A binder for this site had to satisfy two kinds of chemistry at once. Aromatic rings and open stretches of backbone called for a close fit and well-placed hydrogen bonds, while arginines and acids right beside them made every nearby charge a potential partner or a repulsion. The target was a hypervirulence associated protein TUDOR domain-containing protein from Deinococcus, possibly just one domain of it.

Target sequence: MALKVGDHVKWKSHGGEARGRVVQVAHTDGEVGGFHYRASRDDPRSIVELQDGKHAAHTGEALTKVE

Starting design, a helical minibinder of 86 residues: SSSSGESEEYEKRALRILKKAAEQMDKNDKLKDFLKLNPKLKKIIKEGKKALKSGDPKKIKKVVKKLMKYFDEKGAIDEVERIVES

Modelled complex:
Amino acid sequence: MALKVGDHVKWKSHGGEARGRVVQVAHTDGEVGGFHYRASRDDPRSIVELQDGKHAAHTGEALTKVE
Amino acid sequence: SSSSGESEEYEKRALRILKKAAEQMDKNDKLKDFLKLNPKLKKIIKEGKKALKSGDPKKIKKVVKKLMKYFDEKGAIDEVERIVES
Repeated sequence: MALKVGDHVKWKSHGGEARGRVVQVAHTDGEVGGFHYRASRDDPRSIVELQDGKHAAHTGEALTKVE
Repeated sequence: SSSSGESEEYEKRALRILKKAAEQMDKNDKLKDFLKLNPKLKKIIKEGKKALKSGDPKKIKKVVKKLMKYFDEKGAIDEVERIVES
């Protein structure tokens, strides 16, 4: 499933289910919040923003769109 | 069916990843390059490698908790898992 900027998503976290909004879909290596992620055209990373302002980089497989 | 069951599954997943990463950090080039870029994660994996060699379940659990906190903050669990499982 293709994710876009603005999508509301959920994923598994150590405390259960976490939620956020996609703020970027990265197709090349990058950095968010001091974390260096890998990405490519075939394996992009979705940068999500949580309610507390934290950013996390997830694969598409890790995310489920919430609608 | 409970959130405690999900937390235990996440902890088991993190432990599995730690074991694989500790085993591979000296020989998997993708993992080595990734850890060079992420020194906090590299430090946690090194601590995990030492704890695993010691065989002390209390030390291992402490490192797994550090790893889980890191994963939660950065979302890195799926990326690291892919690296060590490939």

The binder's first and fourth helices met the target's His14 loop, its second and fourth helices approached the strand carrying Phe35 and His36, and its fifth faced the charged patch around Arg45. All structures and binding outcomes here came from a predictive model, and none was measured in an experiment. Each mutant was built on and compared with the template, the leading design at that moment.

## Y10S and N38T

The binder's Tyr10 lay against the target's Ser13 and His14. Its Asn38, in a loop, touched the target's Phe35 and His36 and hydrogen-bonded to the His36 backbone. Substituting both was predicted to impair binding severely, and the model could not place the mutant reliably. Serine lacks the ring's surface and threonine the amide's reach, so either could have been responsible.

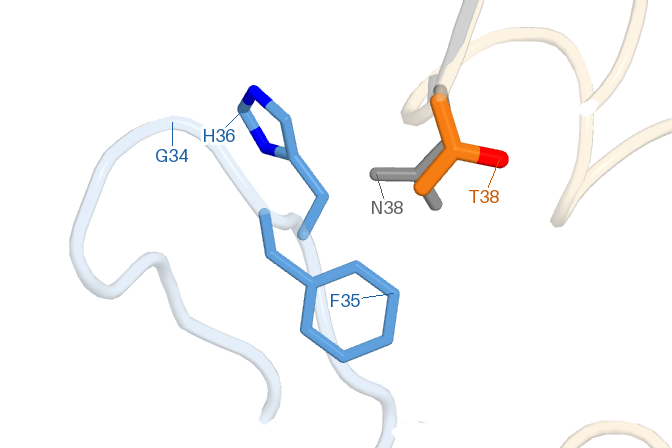
N38T laid onto the template's pose near target Gly34, Phe35 and His36, with the old side chain gray, the new one orange and target residues blue. Each close-up shows one of several predicted models, with close polar atoms joined by dashes; a bond that most other predictions lack is treated as absent in the text.

## N38D and E73K

This mutant made the binder's Asn38 acidic and reversed the charge of Glu73, which only grazed the target's His55 and Ala56. It was a much poorer predicted binder, with an uncertain position on the target. Aspartate has asparagine's shape but no side-chain hydrogen to donate to a backbone carbonyl. That may have mattered, though E73K could also have contributed.

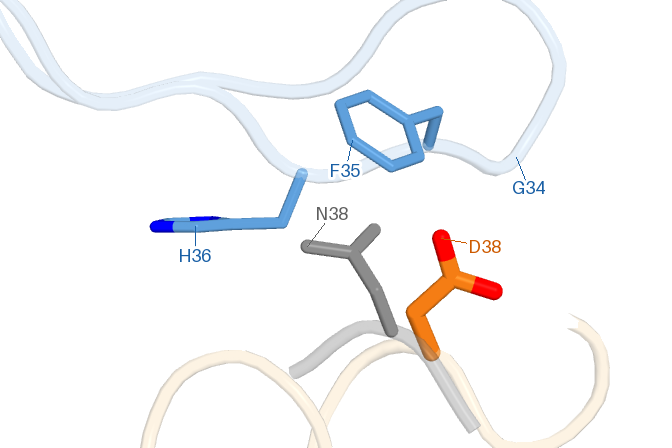
N38D beside target Gly34, Phe35 and His36.

## S7L and N38Y

The binder's Ser7 hydrogen-bonded to the backbone of target His14, and its Asn38 to that of His36. Putting larger residues in both places brought a large predicted loss and no dependable complex. Leucine's side chain cannot hydrogen-bond, and tyrosine's hydroxyl sits far beyond where the amide did, so both backbone links were probably at risk.

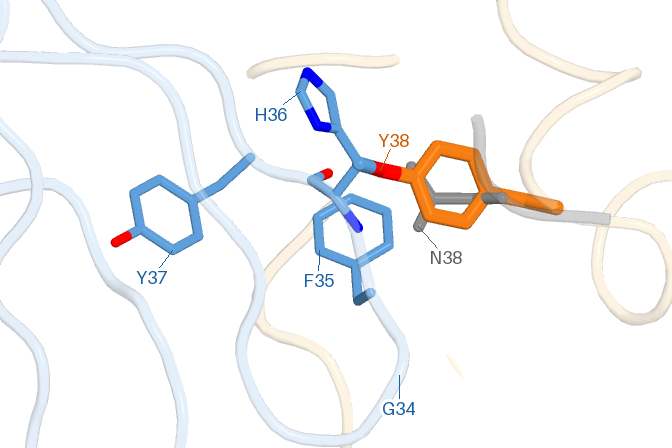
N38Y with target Gly34, Phe35, His36 and Tyr37.

## Y70F and K74P

Tyr70 and Lys74, in the binder's fourth helix, both rested on the target's Phe35. Lys74 also hydrogen-bonded to the backbone of target Gly33 and paired its own backbone with Ala57. Together the substitutions were predicted to be harmless but no real help, so the starting design remained the template.

Both new residues still met Phe35, and proline kept the Ala57 pairing, though the Gly33 bond disappeared. Elsewhere, the binder's Glu79 reached Phe35 and its Arg82 lost a salt bridge to target Glu61. Apparently the tyrosine hydroxyl and lysine charge could be spared while the nonpolar contact and backbone pairing survived.

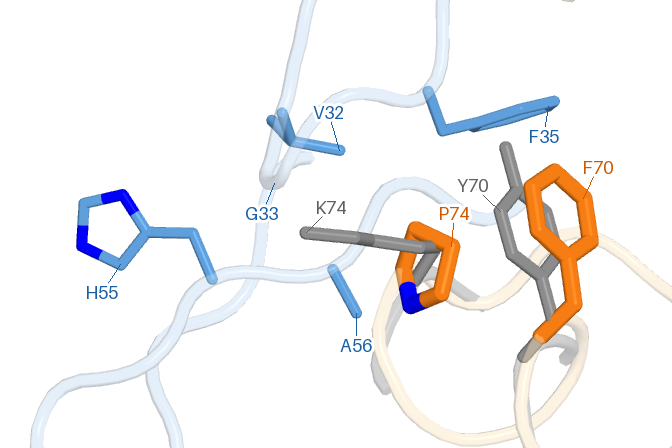
K74P and Y70F among target Val32, Gly33, Phe35, His55 and Ala56.

## Y10F and D78P

The binder's Tyr10 covered the target's Ser13 and His14, while Asp78, in the fifth helix, touched and hydrogen-bonded to target Thr59. The pair of substitutions was predicted to impair binding, and the mutant's placement was unreliable. Proline cannot make aspartate's side-chain hydrogen bond and may have strained the helix, but the missing tyrosine hydroxyl could not be ruled out.

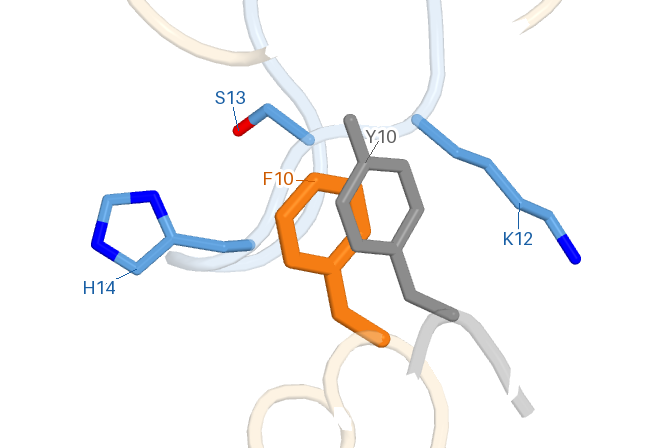
Y10F next to target Lys12, Ser13 and His14.

## E79M

Glu79, in the binder's fifth helix, formed a salt bridge with the target's Arg45, touched its Arg38 and hydrogen-bonded to that residue's backbone. Methionine was predicted to improve binding, and this mutant became the template.

The new side chain gave up those polar bonds and settled against the target's Phe35, Arg45, Ala57 and His58. A flexible, nonpolar residue probably suited this partly enclosed spot, where a carboxylate pays heavily for shedding water.

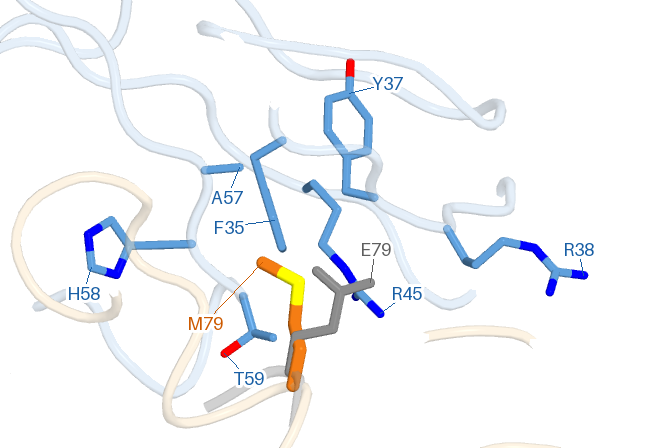
E79M amid target Phe35, Arg38, Arg45, Ala57 and His58.

## F34Y and K74H

The binder's Phe34 and Lys74 both leaned on the target's Phe35, with Lys74 also bonded to the backbones of Gly33 and Ala57. The mutant was a far poorer predicted binder and had no well-defined position. An added hydroxyl at 34 or a stiff ring at 74 might have crowded Phe35, but their effects could not be separated.

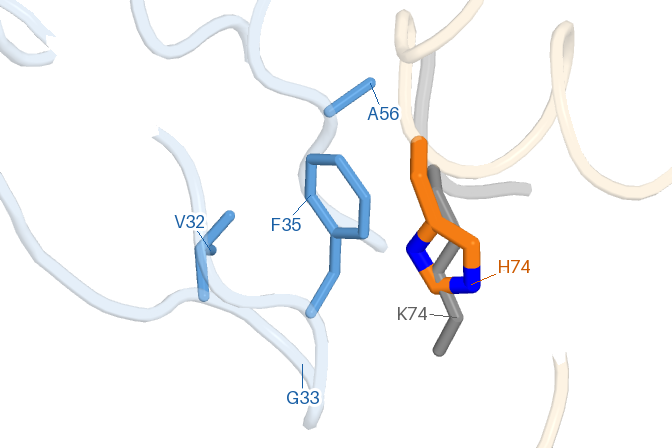
K74H near target Val32, Gly33, Phe35 and Ala56.

## Y10E and Y70F

Here the binder's Tyr10, against target Ser13 and His14, became an acid, and Tyr70, against target Phe35, lost its hydroxyl. A large predicted loss followed, without a credible bound arrangement. Y70F had been tolerated alongside K74P, so suspicion fell mainly on Y10E, which traded a broad aromatic face for a charge.

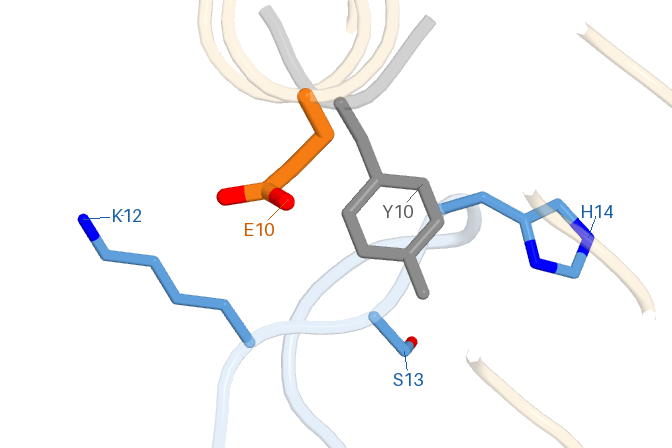
Y10E beside target Lys12, Ser13 and His14.

## K74L

This substitution changed only the binder's Lys74, with its contacts to target Gly33, Phe35 and Ala57. Leucine was predicted to be very harmful, leaving the model unsure where the binder sat. Lost charge alone seemed an unlikely cause, since proline had been tolerated. Perhaps branched leucine, like histidine, fitted poorly where a slender chain or compact ring could sit, though no contacts were available to confirm it.

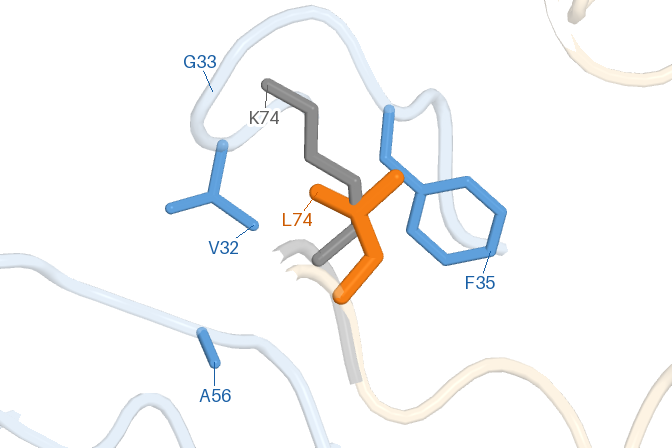
K74L with target Val32, Gly33, Phe35 and Ala56.

## K69D and M79E

The binder's Lys69 had no lasting contact with the target, whereas Met79 nestled against target Phe35, Arg45, Ala57 and His58. Making both acidic was predicted to impair binding.

Asp69 merely brushed the target's His14. Glu79 recovered its bonds to Arg45 and the Arg38 backbone but lost methionine's nonpolar contacts. Despite the accompanying K69D, this agreed with the earlier suggestion that filling the spot was worth more than the salt bridge.

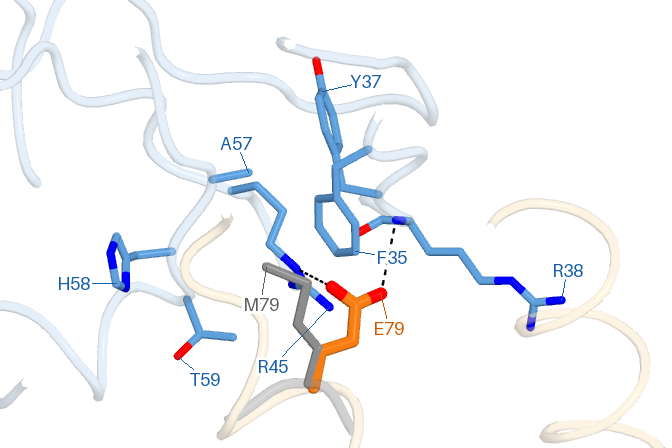
M79E amid target Phe35, Arg38, Arg45, Ala57 and His58.

## M68G

Met68, in the binder's fourth helix, rested against the target's His14. Removing its side chain gave a poorer predicted binder. Glycine hardly reached the histidine, and a new hydrogen bond from the binder's Glu11 to His14 did not make up the difference. The likely costs were the lost contact and glycine's tendency to loosen a helix.

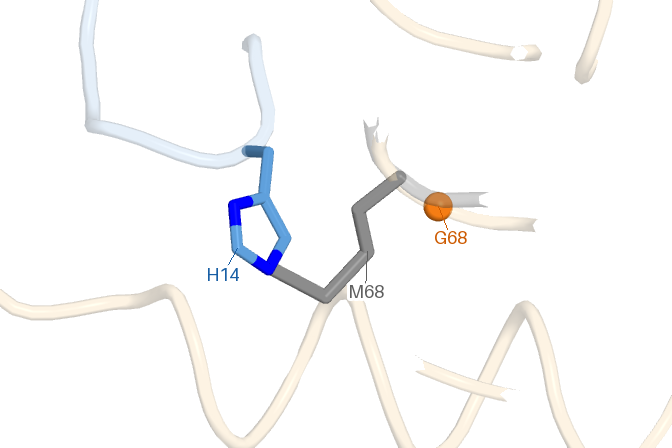
M68G next to target His14.

## E73W and R82Q

The binder's Glu73 skimmed target His55 and Ala56. Its Arg82 touched target Thr59 and formed salt bridges with Asp43 and Glu61, despite the like charge of Arg45 nearby. The double substitution was predicted to impair binding sharply.

Tryptophan made only glancing contact with the target's Gly33, His55 and Ala56. Gln82 held on to nothing consistently, and the binder's Met79 slipped off target His58. Losing the positive charge that joined the two acids was a plausible cause, although R82Q was never tested alone.

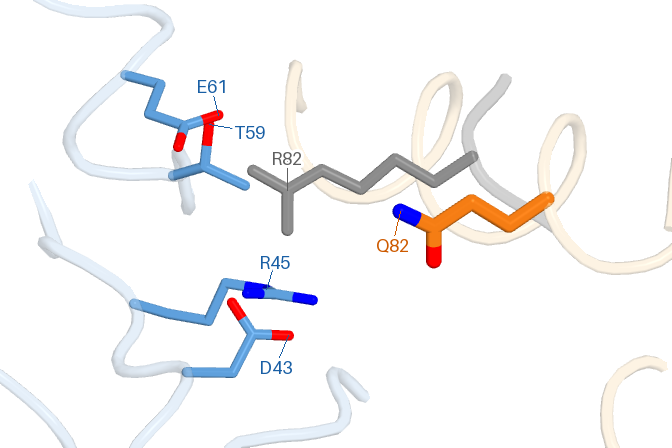
R82Q facing target Asp43, Arg45, Thr59 and Glu61.

## E6R and D72N

The binder's Glu6 lightly touched target Gly16, while Asp72 lay against target Ser13 and His14 and hydrogen-bonded to the His14 backbone. Predicted binding fell steeply, and no trustworthy complex emerged. Both substitutions removed negative charge near this loop. Asparagine may also have accepted the backbone hydrogen bond less well than aspartate, but the blame could not be assigned.

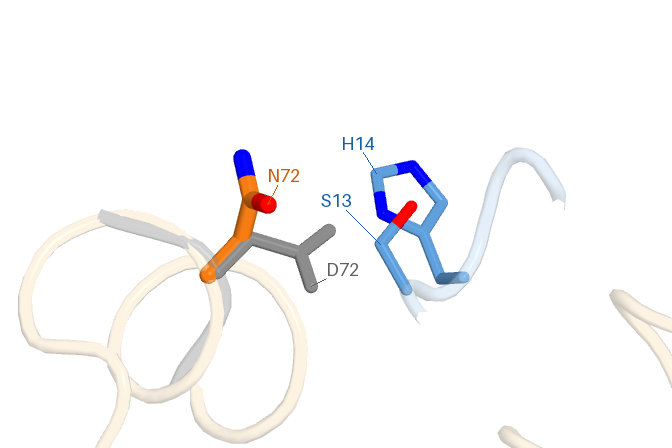
D72N laid onto the template's pose beside target Ser13 and His14.

## L37D

Leu37, in the binder's second helix, sat against the target's His36. Aspartate there was predicted to be harmful.

Yet it kept contact with His36 and added a salt bridge to target Arg38, which also gained contacts with the binder's Asp33 and Phe34. The contacts alone did not explain the loss. Leucine may have covered the histidine ring better, and it favors a helix more than aspartate does.

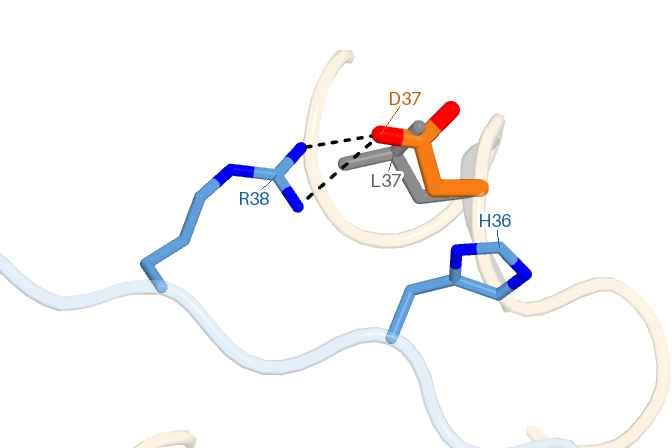
L37D with target His36 and Arg38.

## G75Y

Gly75, in the loop between the binder's last two helices, made faint contact with the target's Ala56, Ala57 and His58. Tyrosine produced a much poorer predicted binder that the model could not dock with any certainty. Glycine probably let this turn pass close to the target strand, either by taking up little room or by adopting backbone angles that other residues resist.

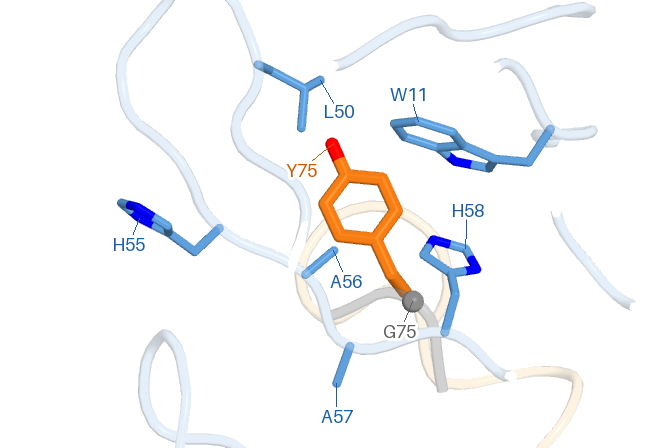
G75Y near target Trp11, Leu50 and the strand from His55 to His58.

## M68T and A76P

The binder's Met68 touched target His14, and Ala76, at the start of the fifth helix, touched target Phe35. The two substitutions were predicted to be helpful, and both joined E79M in the template.

Each new residue kept its predecessor's partner. The binder's Ser7 and Glu11 also gained hydrogen bonds to His14, with Glu11 now lying against it. Threonine may have made room for them while preserving the contact that glycine had largely lost. Proline suits both a helix start and an aromatic neighbor, so either change might have supplied the benefit.

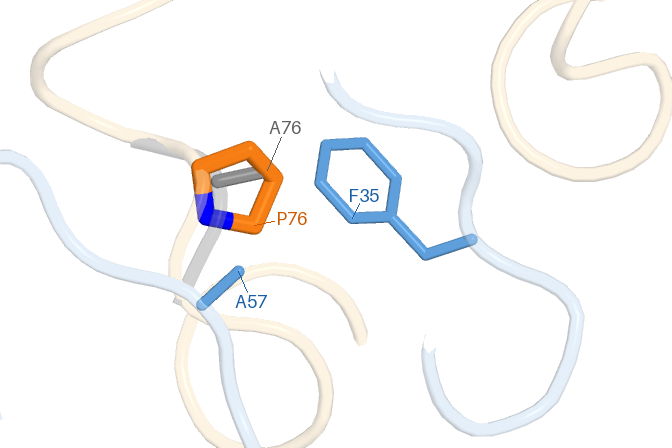
A76P beside target Phe35 and Ala57.

## S2K and K30D

Neither Ser2, near the binder's N-terminus, nor Lys30, in its second helix, made sustained contact with the target. Changing them yielded a predicted gain, and the template took on both.

Lys2 stayed clear of the interface, but Asp30 formed a salt bridge with the target's Arg38. That made the charge reversal the likelier contributor, although it was not isolated. Unlike L37D, it reached the arginine without sacrificing a nonpolar residue already touching the target.

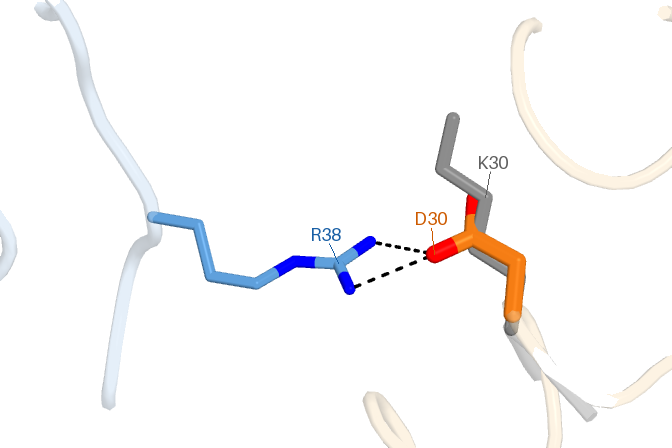
K30D facing target Arg38.

## Y10F and F34Y

This mutant removed a hydroxyl from the binder's Tyr10, against target Ser13 and His14, and added one to its Phe34, against target Phe35 and Arg38. These modest changes were predicted to impair binding greatly, and the pose became uncertain. Each had appeared earlier in another losing pair, suggesting that the exact ring mattered at one or both positions.

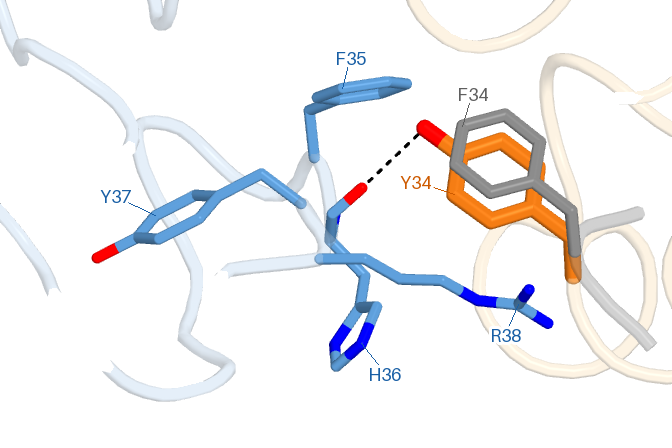
F34Y among target Phe35, His36, Tyr37 and Arg38.

## What this target wanted

The best design overall carried S2K, K30D, M68T, A76P and E79M. It was a far better predicted binder than the start, with a confidently modelled interface.

Final design: SKSSGESEEYEKRALRILKKAAEQMDKNDDLKDFLKLNPKLKKIIKEGKKALKSGDPKKIKKVVKKLTKYFDEKGPIDMVERIVES

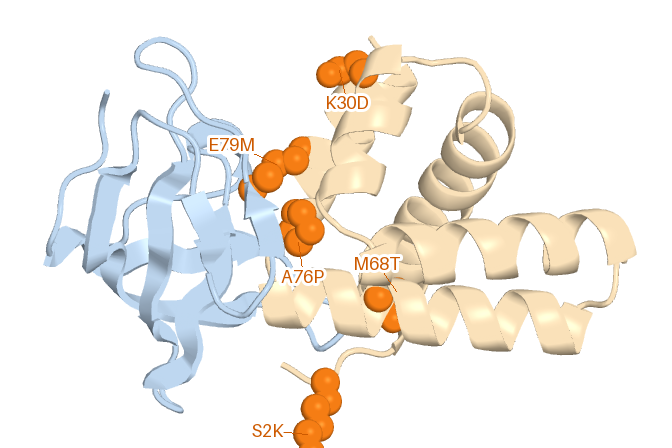
The final complex, with the target pale blue, the binder pale orange and side chains that differ from the start as orange spheres.

The predictions favored a close-fitting, largely nonpolar surround for the target's Phe35, built from the binder's Phe34, an aromatic residue at 70, lysine or proline at 74, Pro76 and Met79. At the target's His14 loop they favored Tyr10 and a side chain such as threonine at 68, with hydrogen bonds from Ser7, Glu11 and Asp72. Along the target's strands, they favored the binder's Leu37 and Asn38 at His36 and its Gly75 beside His58.

Charge was favored around the rim, where the binder's Asp30 met target Arg38, Asp78 bonded to Thr59, and Arg82 bridged Asp43 and Glu61. The clearest things to avoid were acids at binder positions 37 and 79, even with a salt bridge on offer, along with glycine at 68, leucine at 74 and bulk at 75. Every change at binder positions 10, 34, 38, 72, 78 and 82 also came with a predicted loss, but always in a pair, so the case for keeping each of those residues was less direct.